# Designing a nanobody against a Paenibacillus glutamate ligase domain

Our target was a glutamate ligase domain-containing protein from Paenibacillus.

Target sequence: MTGYNDKHLVIGDMLELGDHEEEFHRVIGKNLDPDKINYIYTFGDLSYHIASEAIKRYPTGAVKTFKDKMGLANALNQAIKKNDVILLKASRGIQIDSIIPFLMK

Starting nanobody, numbered sequentially rather than by an antibody scheme: QVQLVESGGGSVQAGGSLRLSCAASGTISDIFLMGWFRQAPGKEREGVAALIIPDGTTYYADSVKGRFTVSLDNAKNTVYLQMNSLKPEDTALYYCAAIKYGEAVTLFNPNYDYWGQGTQVTVSA

Structure prediction before any mutation:
Amino acid sequence: MTGYNDKHLVIGDMLELGDHEEEFHRVIGKNLDPDKINYIYTFGDLSYHIASEAIKRYPTGAVKTFKDKMGLANALNQAIKKNDVILLKASRGIQIDSIIPFLMK
Amino acid sequence: QVQLVESGGGSVQAGGSLRLSCAASGTISDIFLMGWFRQAPGKEREGVAALIIPDGTTYYADSVKGRFTVSLDNAKNTVYLQMNSLKPEDTALYYCAAIKYGEAVTLFNPNYDYWGQGTQVTVSA
Repeated sequence: MTGYNDKHLVIGDMLELGDHEEEFHRVIGKNLDPDKINYIYTFGDLSYHIASEAIKRYPTGAVKTFKDKMGLANALNQAIKKNDVILLKASRGIQIDSIIPFLMK
Repeated sequence: QVQLVESGGGSVQAGGSLRLSCAASGTISDIFLMGWFRQAPGKEREGVAALIIPDGTTYYADSVKGRFTVSLDNAKNTVYLQMNSLKPEDTALYYCAAIKYGEAVTLFNPNYDYWGQGTQVTVSA
């Protein structure tokens, strides 16, 4: 049990992947490790496939899906504790970083 | 709030078929996942099938794969469980359950946010 920091991955759609978009997102989910990334928050129409795979290994309560940015920001504000880390990943067009102003504590 | 109402339970002989329905009402546009659970007397509630609403992807417990099919009728806001080749071991109270976007997601863990009251399925030898 190293560190007191939980790591929260906020992951949105990865766009422009052609015919293999769904499988790409599923592969991401299959490779997520709850010992390295403790909480998963997906945003978008493709990224929920990450959640569908991650829930096979993640404990109950650790994975959530979203389709609106305000709901996502609210959930993060309620879950994040002192010294936690937030990782944001998505294609540029998703503008997942637009939630950052709403994460003020 | 989401309300879930199951129907279609009954008695059938082994080898028979039944179709359960789960009608959803209320704030249903926010539902991400629908699941079917069952509970036999003296046993814990167990997950049977799940359906991801946005794309219809389905998941099944090993004990029912190839025999049960879950499907969605968007026009009626209704999820179905088609149960074929029924066995006495399938006898249970069957529940429909739902998870909304923003809530913790699981497939077969009974930690779902919304539940119906259940419908009884009895399979005689």

Every structure and ranking here is a computed prediction, and none was measured at the bench.

## Design 1

We begin in the nanobody's CDR3, with isoleucine in place of Thr106. This design ranked far lower than the starting sequence, which remained the template, our best design so far. Thr106 had no steady contact with the target, yet with isoleucine the complex could not be placed reliably. The contacts do not explain that, though the threonine hydroxyl may have helped shape the loop.

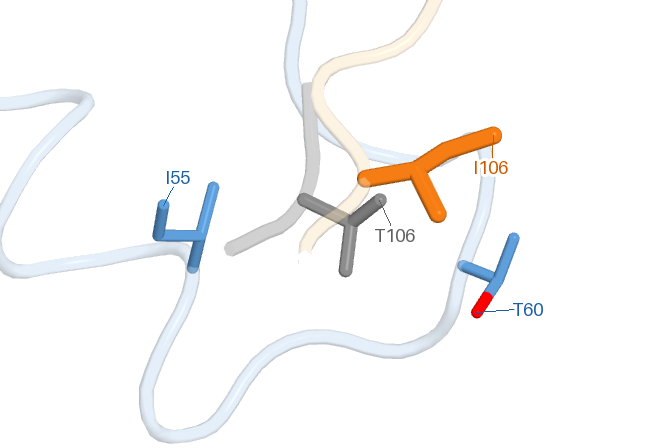
Isoleucine in place of Thr106 with target Ile55 and Thr60, showing the old side chain in gray, the new in orange and target residues in blue. Here and below, any dashes link polar atoms that lie close in one sampled model; the text goes by what most predictions agree on, which may be fewer bonds.

## Design 2

Proline in place of Ala104, also in CDR3, left the ranking about level, and the template stayed. Alanine had rested against target Gly61, while proline reached Lys64 as well. The loop apparently tolerated the rigid ring without profiting from it.

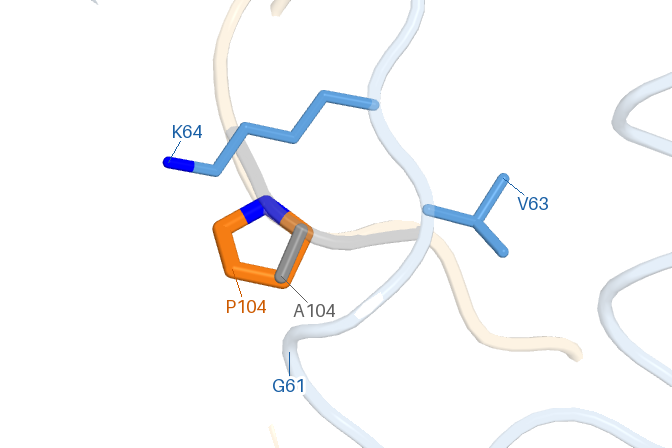
Proline in place of Ala104, with target Gly61, Val63 and Lys64.

## Design 3

In CDR1, histidine in place of Phe32 ranked far worse and was dropped. The phenyl ring had lain against target Tyr48 and Thr65, and with histidine no trustworthy pose emerged. A smaller, more polar ring probably filled that space poorly.

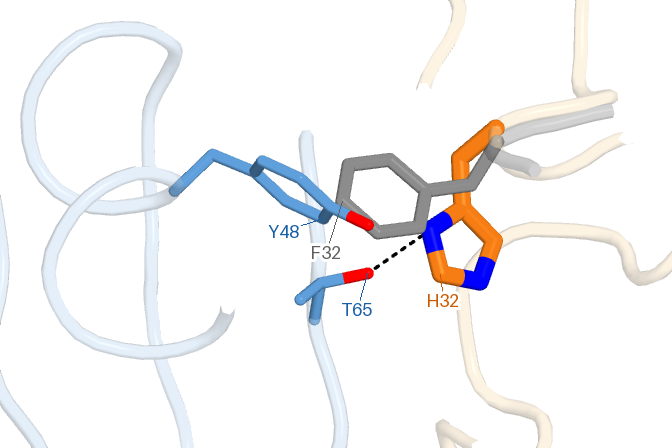
Histidine in place of Phe32, with target Tyr48 and Thr65.

## Design 4

Next came two CDR3 substitutions, phenylalanine in place of Leu107 and aspartate in place of Asn111. The pair ranked higher and became the template. Leucine had met target Ile55, whereas the broader ring covered both Ser52 and Ile55 on the same helix. Position 111 only grazed target Thr60, before and after. Extra packing is a plausible reason for the gain, but neither substitution was tried alone.

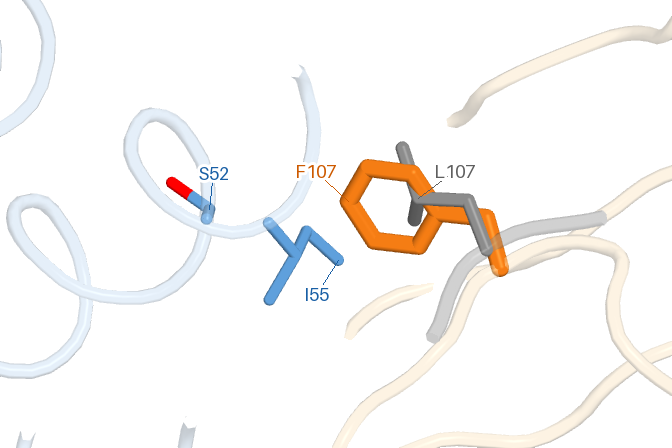
Phenylalanine in place of Leu107, with target Ser52 and Ile55.

## Design 5

With methionine in place of Ala104 and tyrosine in place of Asn109, the design was far inferior by the score, and neither was kept. In the template, these CDR3 residues had touched a target loop, Ala104 leaning on Gly61 and Asn109 hydrogen-bonding to Thr60. Now the binding position was uncertain. Either larger side chain could have crowded that loop.

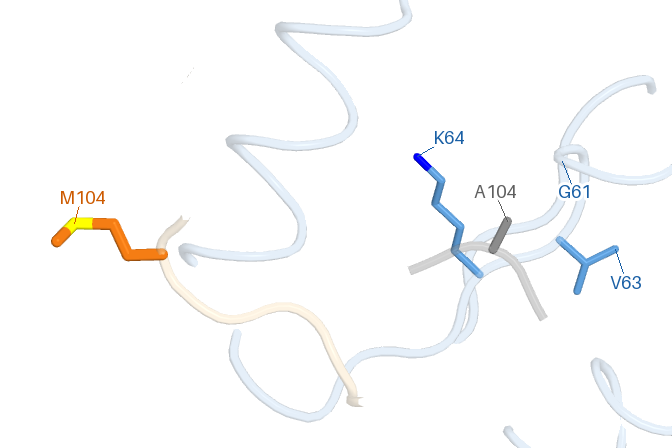
Methionine in place of Ala104, laid onto the earlier design's pose, with target Gly61, Val63 and Lys64.

## Design 6

Turning to CDR2, lysine in place of Pro54 ranked better and was carried forward. Proline had packed against target Tyr48. Lysine preserved that contact and also reached target Asp45, forming a salt bridge. Notice how its two parts suit this spot: a hydrocarbon stem for the aromatic ring and a positive tip for the carboxylate. That combination probably explains the gain.

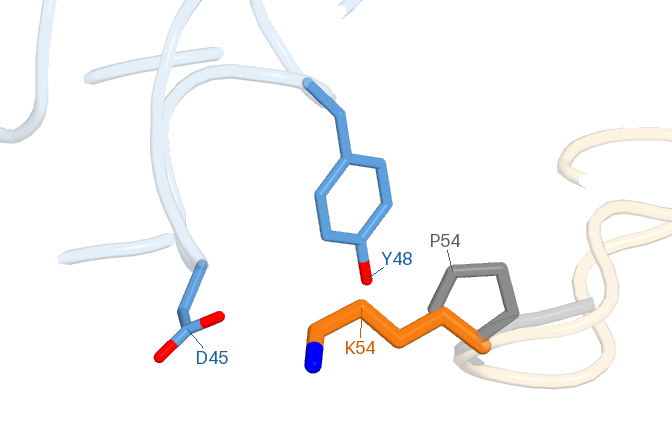
Lysine in place of Pro54, with target Asp45 and Tyr48.

## Design 7

Threonine in place of Ile28 in CDR1, together with threonine in place of Phe107 in CDR3, ranked about the same, so the template was unchanged. Position 28 made no lasting contact in either form. Thr107 lost target Ser52 and only brushed Ile55, while binder Val105 and Asp111 lost their packing against target Lys64 and Thr60, respectively.

Meanwhile, CDR2 picked up contacts. Binder Ile52 met target Ser52, and target Arg26 formed a salt bridge with binder Asp55 and a hydrogen bond with binder Thr57. These gains may have offset the losses.

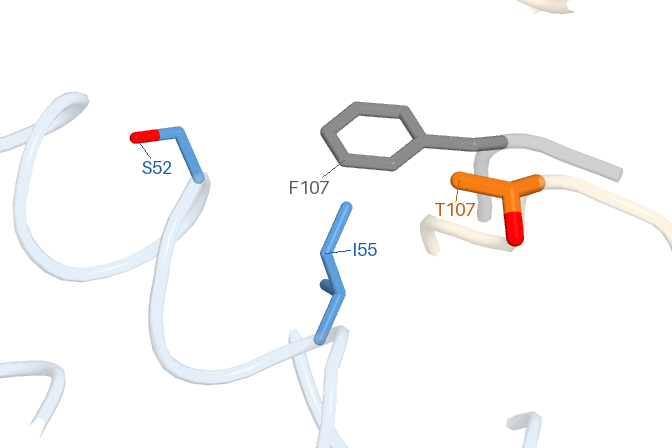
Threonine in place of Phe107, with target Ser52 and Ile55.

## Design 8

Alanine in place of Gly102 and glycine in place of Asn109, both in CDR3, ranked far lower and were discarded. Gly102 had made a backbone-to-backbone hydrogen bond with Thr65 in a target strand, and Asn109 had bonded to target Thr60. The variant found no convincing pose. A methyl group might have disturbed the close backbone approach, or the missing amide might have mattered.

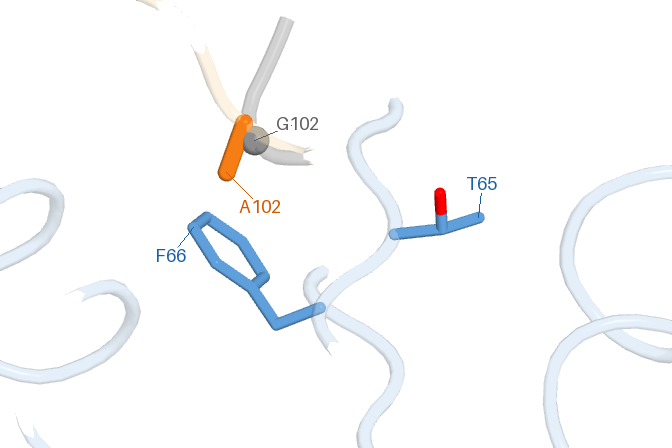
Alanine in place of Gly102, laid onto the earlier design's pose, with target Thr65 and Phe66.

## Design 9

Proline in place of Ala104 returned on the updated template, and again the ranking hardly moved. As before, it added target Lys64 to the contact with Gly61, so an extra contact need not bring a better rank. Alanine stayed.

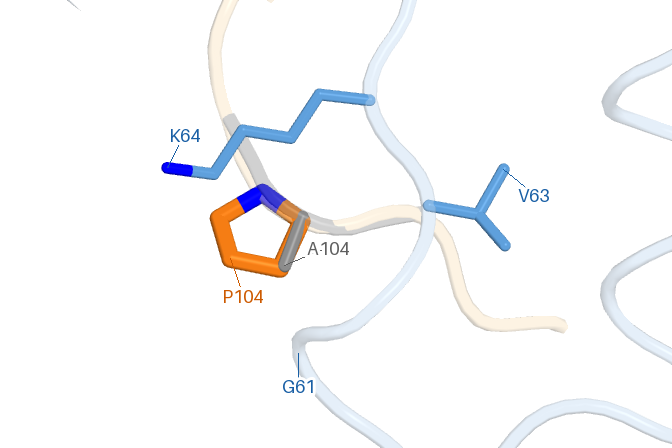
Proline in place of Ala104, with target Gly61, Val63 and Lys64.

## Design 10

This design carried arginine in place of Phe32 in CDR1 and lysine in place of Glu103 in CDR3. It ranked far worse and was set aside. Phe32 had packed against target Tyr48 and Thr65, while Glu103 had skimmed target Val63, Lys64 and Thr65. No dependable pose remained. Losing the ring could have been enough, and added positive charge near target Lys64 may also have hurt.

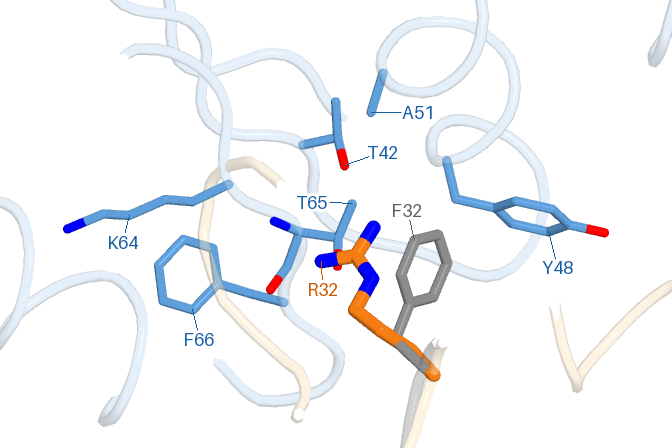
Arginine in place of Phe32, laid onto the earlier design's pose, with target Thr42, Tyr48, Ala51, Lys64, Thr65 and Phe66.

## Design 11

Valine in place of Met34 in CDR1 and leucine in place of Val105 in CDR3 were together superior by the score, giving a new template. Position 34 had no steady target contact either way. Val105 had packed against target Ile55 and Lys64 and shared a backbone hydrogen bond with Val63. Leucine retained all of that and added packing against Val63 and Thr65. It probably filled the space between helix and strand better, although Val34 could have contributed indirectly.

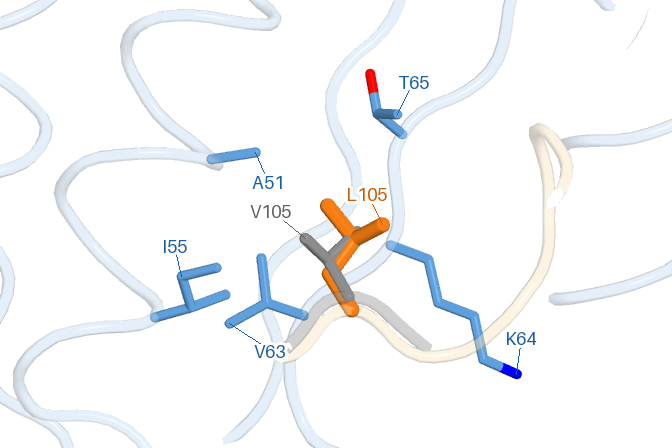
Leucine in place of Val105, with target Ala51, Ile55, Val63, Lys64 and Thr65.

## Design 12

Tyrosine in place of Ser29 in CDR1, with phenylalanine in place of Tyr101 in CDR3, ranked far lower, and the template held. Position 29 still made its backbone hydrogen bond to target Lys67, and the ring at 101 still lay along target Thr65, Phe66 and Lys67. The pose shifted, however. The retained contacts do not tell us whether added bulk or the lost hydroxyl was responsible.

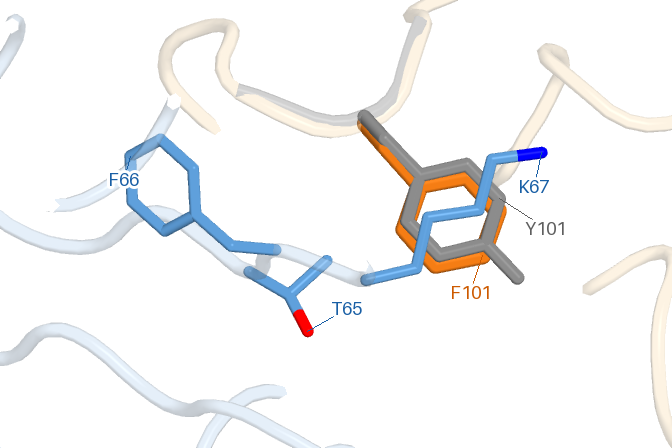
Phenylalanine in place of Tyr101, with target Thr65, Phe66 and Lys67.

## Design 13

Two neighbors in CDR3 changed next, with glycine in place of Ala104 and valine in place of Leu105. The result was far inferior by the score and was not adopted. Glycine made only glancing contacts where alanine had rested on target Gly61. Valine kept the backbone bond to target Val63, but its packing shrank to Ile55, losing Val63, Lys64 and Thr65. Thinner packing and a more flexible loop could both have contributed.

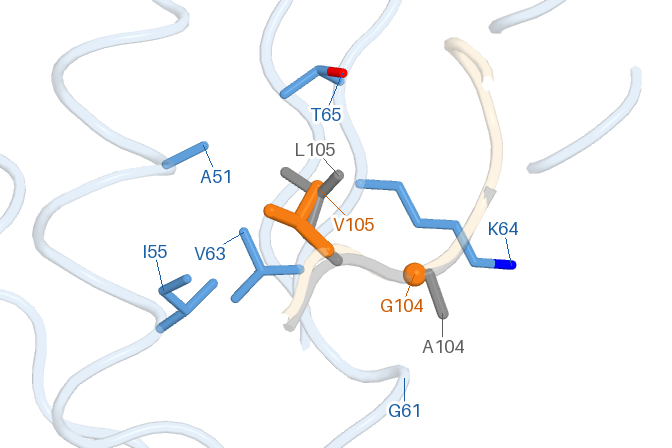
Valine in place of Leu105 and glycine in place of Ala104, with target Ala51, Ile55, Gly61, Val63, Lys64 and Thr65.

## Design 14

Back in CDR1, leucine in place of Phe32 ranked far worse, so phenylalanine stayed. Leucine held target Thr65 but lost Tyr48. Binder Lys54 and Asp55 also lost their packing against Tyr48, and Asp55 its hydrogen bond to it. A new bond from binder Tyr59 to Tyr48, and contact between binder Leu105 and target Ala51, did not compensate. Taken with the histidine result, this suggests that position 32 needed both a flat ring and a nonpolar surface.

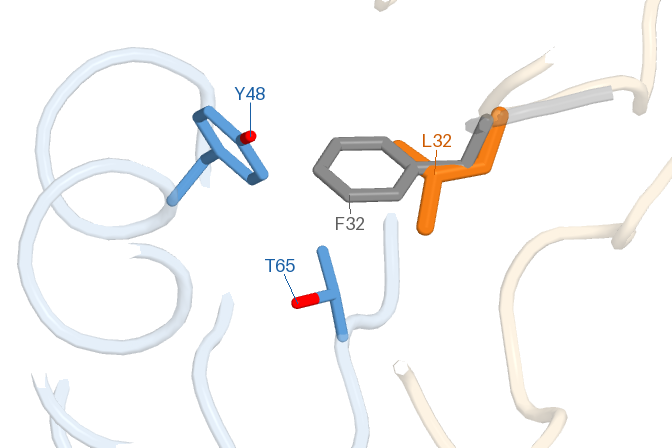
Leucine in place of Phe32, with target Tyr48 and Thr65.

## Design 15

Phenylalanine in place of Asp111, in CDR3, ranked far lower and was rejected. Aspartate had sat against target Thr60, and with the ring the complex could not be modelled confidently. Since asparagine and aspartate had both been accommodated, this site seemed to prefer a compact polar residue.

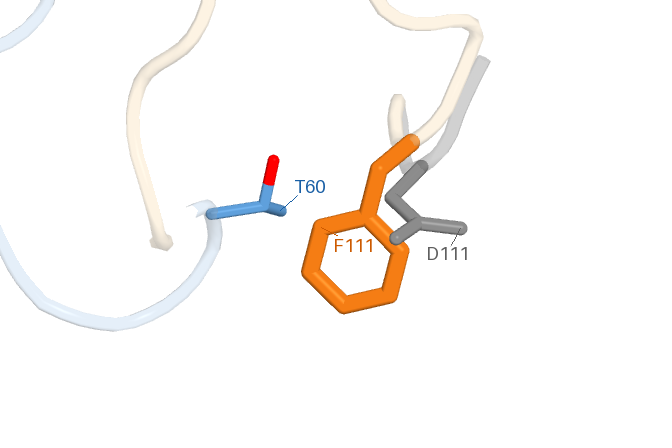
Phenylalanine in place of Asp111, with target Thr60.

## Design 16

With lysine in place of Tyr101 and glutamate in place of Asn109, both in CDR3, the design ranked far worse and left the template standing. Tyr101 had covered target Thr65 through Lys67, and Asn109 had bonded to target Thr60. The variant had no reliable pose. Lysine might have been repelled by target Lys67, while glutamate lacks the amide's hydrogen-bond donor. Their effects could not be separated.

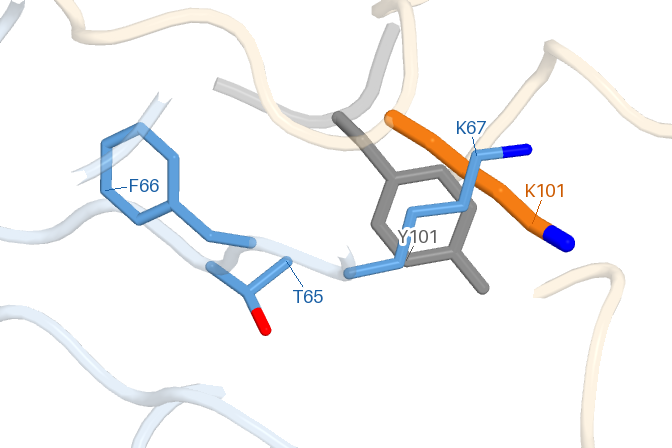
Lysine in place of Tyr101, laid onto the earlier design's pose, with target Thr65, Phe66 and Lys67.

## What the predictions favor

The best design was Design 11, which carried Val34, Lys54, Leu105, Phe107 and Asp111. It ranked far higher than the start, and its interface was predicted with confidence.

Final sequence: QVQLVESGGGSVQAGGSLRLSCAASGTISDIFLVGWFRQAPGKEREGVAALIIKDGTTYYADSVKGRFTVSLDNAKNTVYLQMNSLKPEDTALYYCAAIKYGEALTFFNPDYDYWGQGTQVTVSA

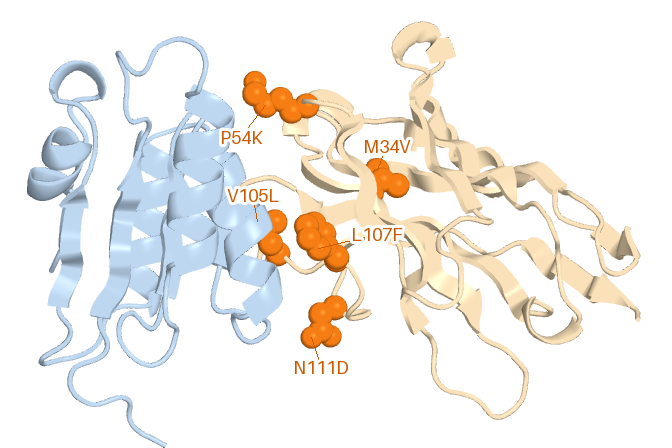
The whole final complex, with the target in pale blue, the binder in pale orange and side chains that differ from the start as orange spheres.

So what does this target want? Around its Tyr48, the predictions favor phenylalanine at binder position 32, lysine at 54 reaching target Asp45, and aspartate at 55 hydrogen-bonding to the tyrosine. Along the target strand, they favor backbone bonds from binder Gly102 and Leu105 to Thr65 and Val63. Target Lys67 was met by binder Tyr101, the Ser29 backbone and a salt bridge from Asp30.

Beside target Ile55, the best design placed leucine at binder position 105 and phenylalanine at 107, though the latter proved replaceable in one paired substitution. Near target Thr60 and Gly61, the predictions favor compact binder residues: alanine or proline at 104, aspartate at 111 and asparagine at 109, which was only ever replaced alongside another residue.

The clearest things to avoid, each tried alone, were histidine or leucine at binder position 32, phenylalanine at 111 and isoleucine at 106, a position that mattered even without a steady target contact.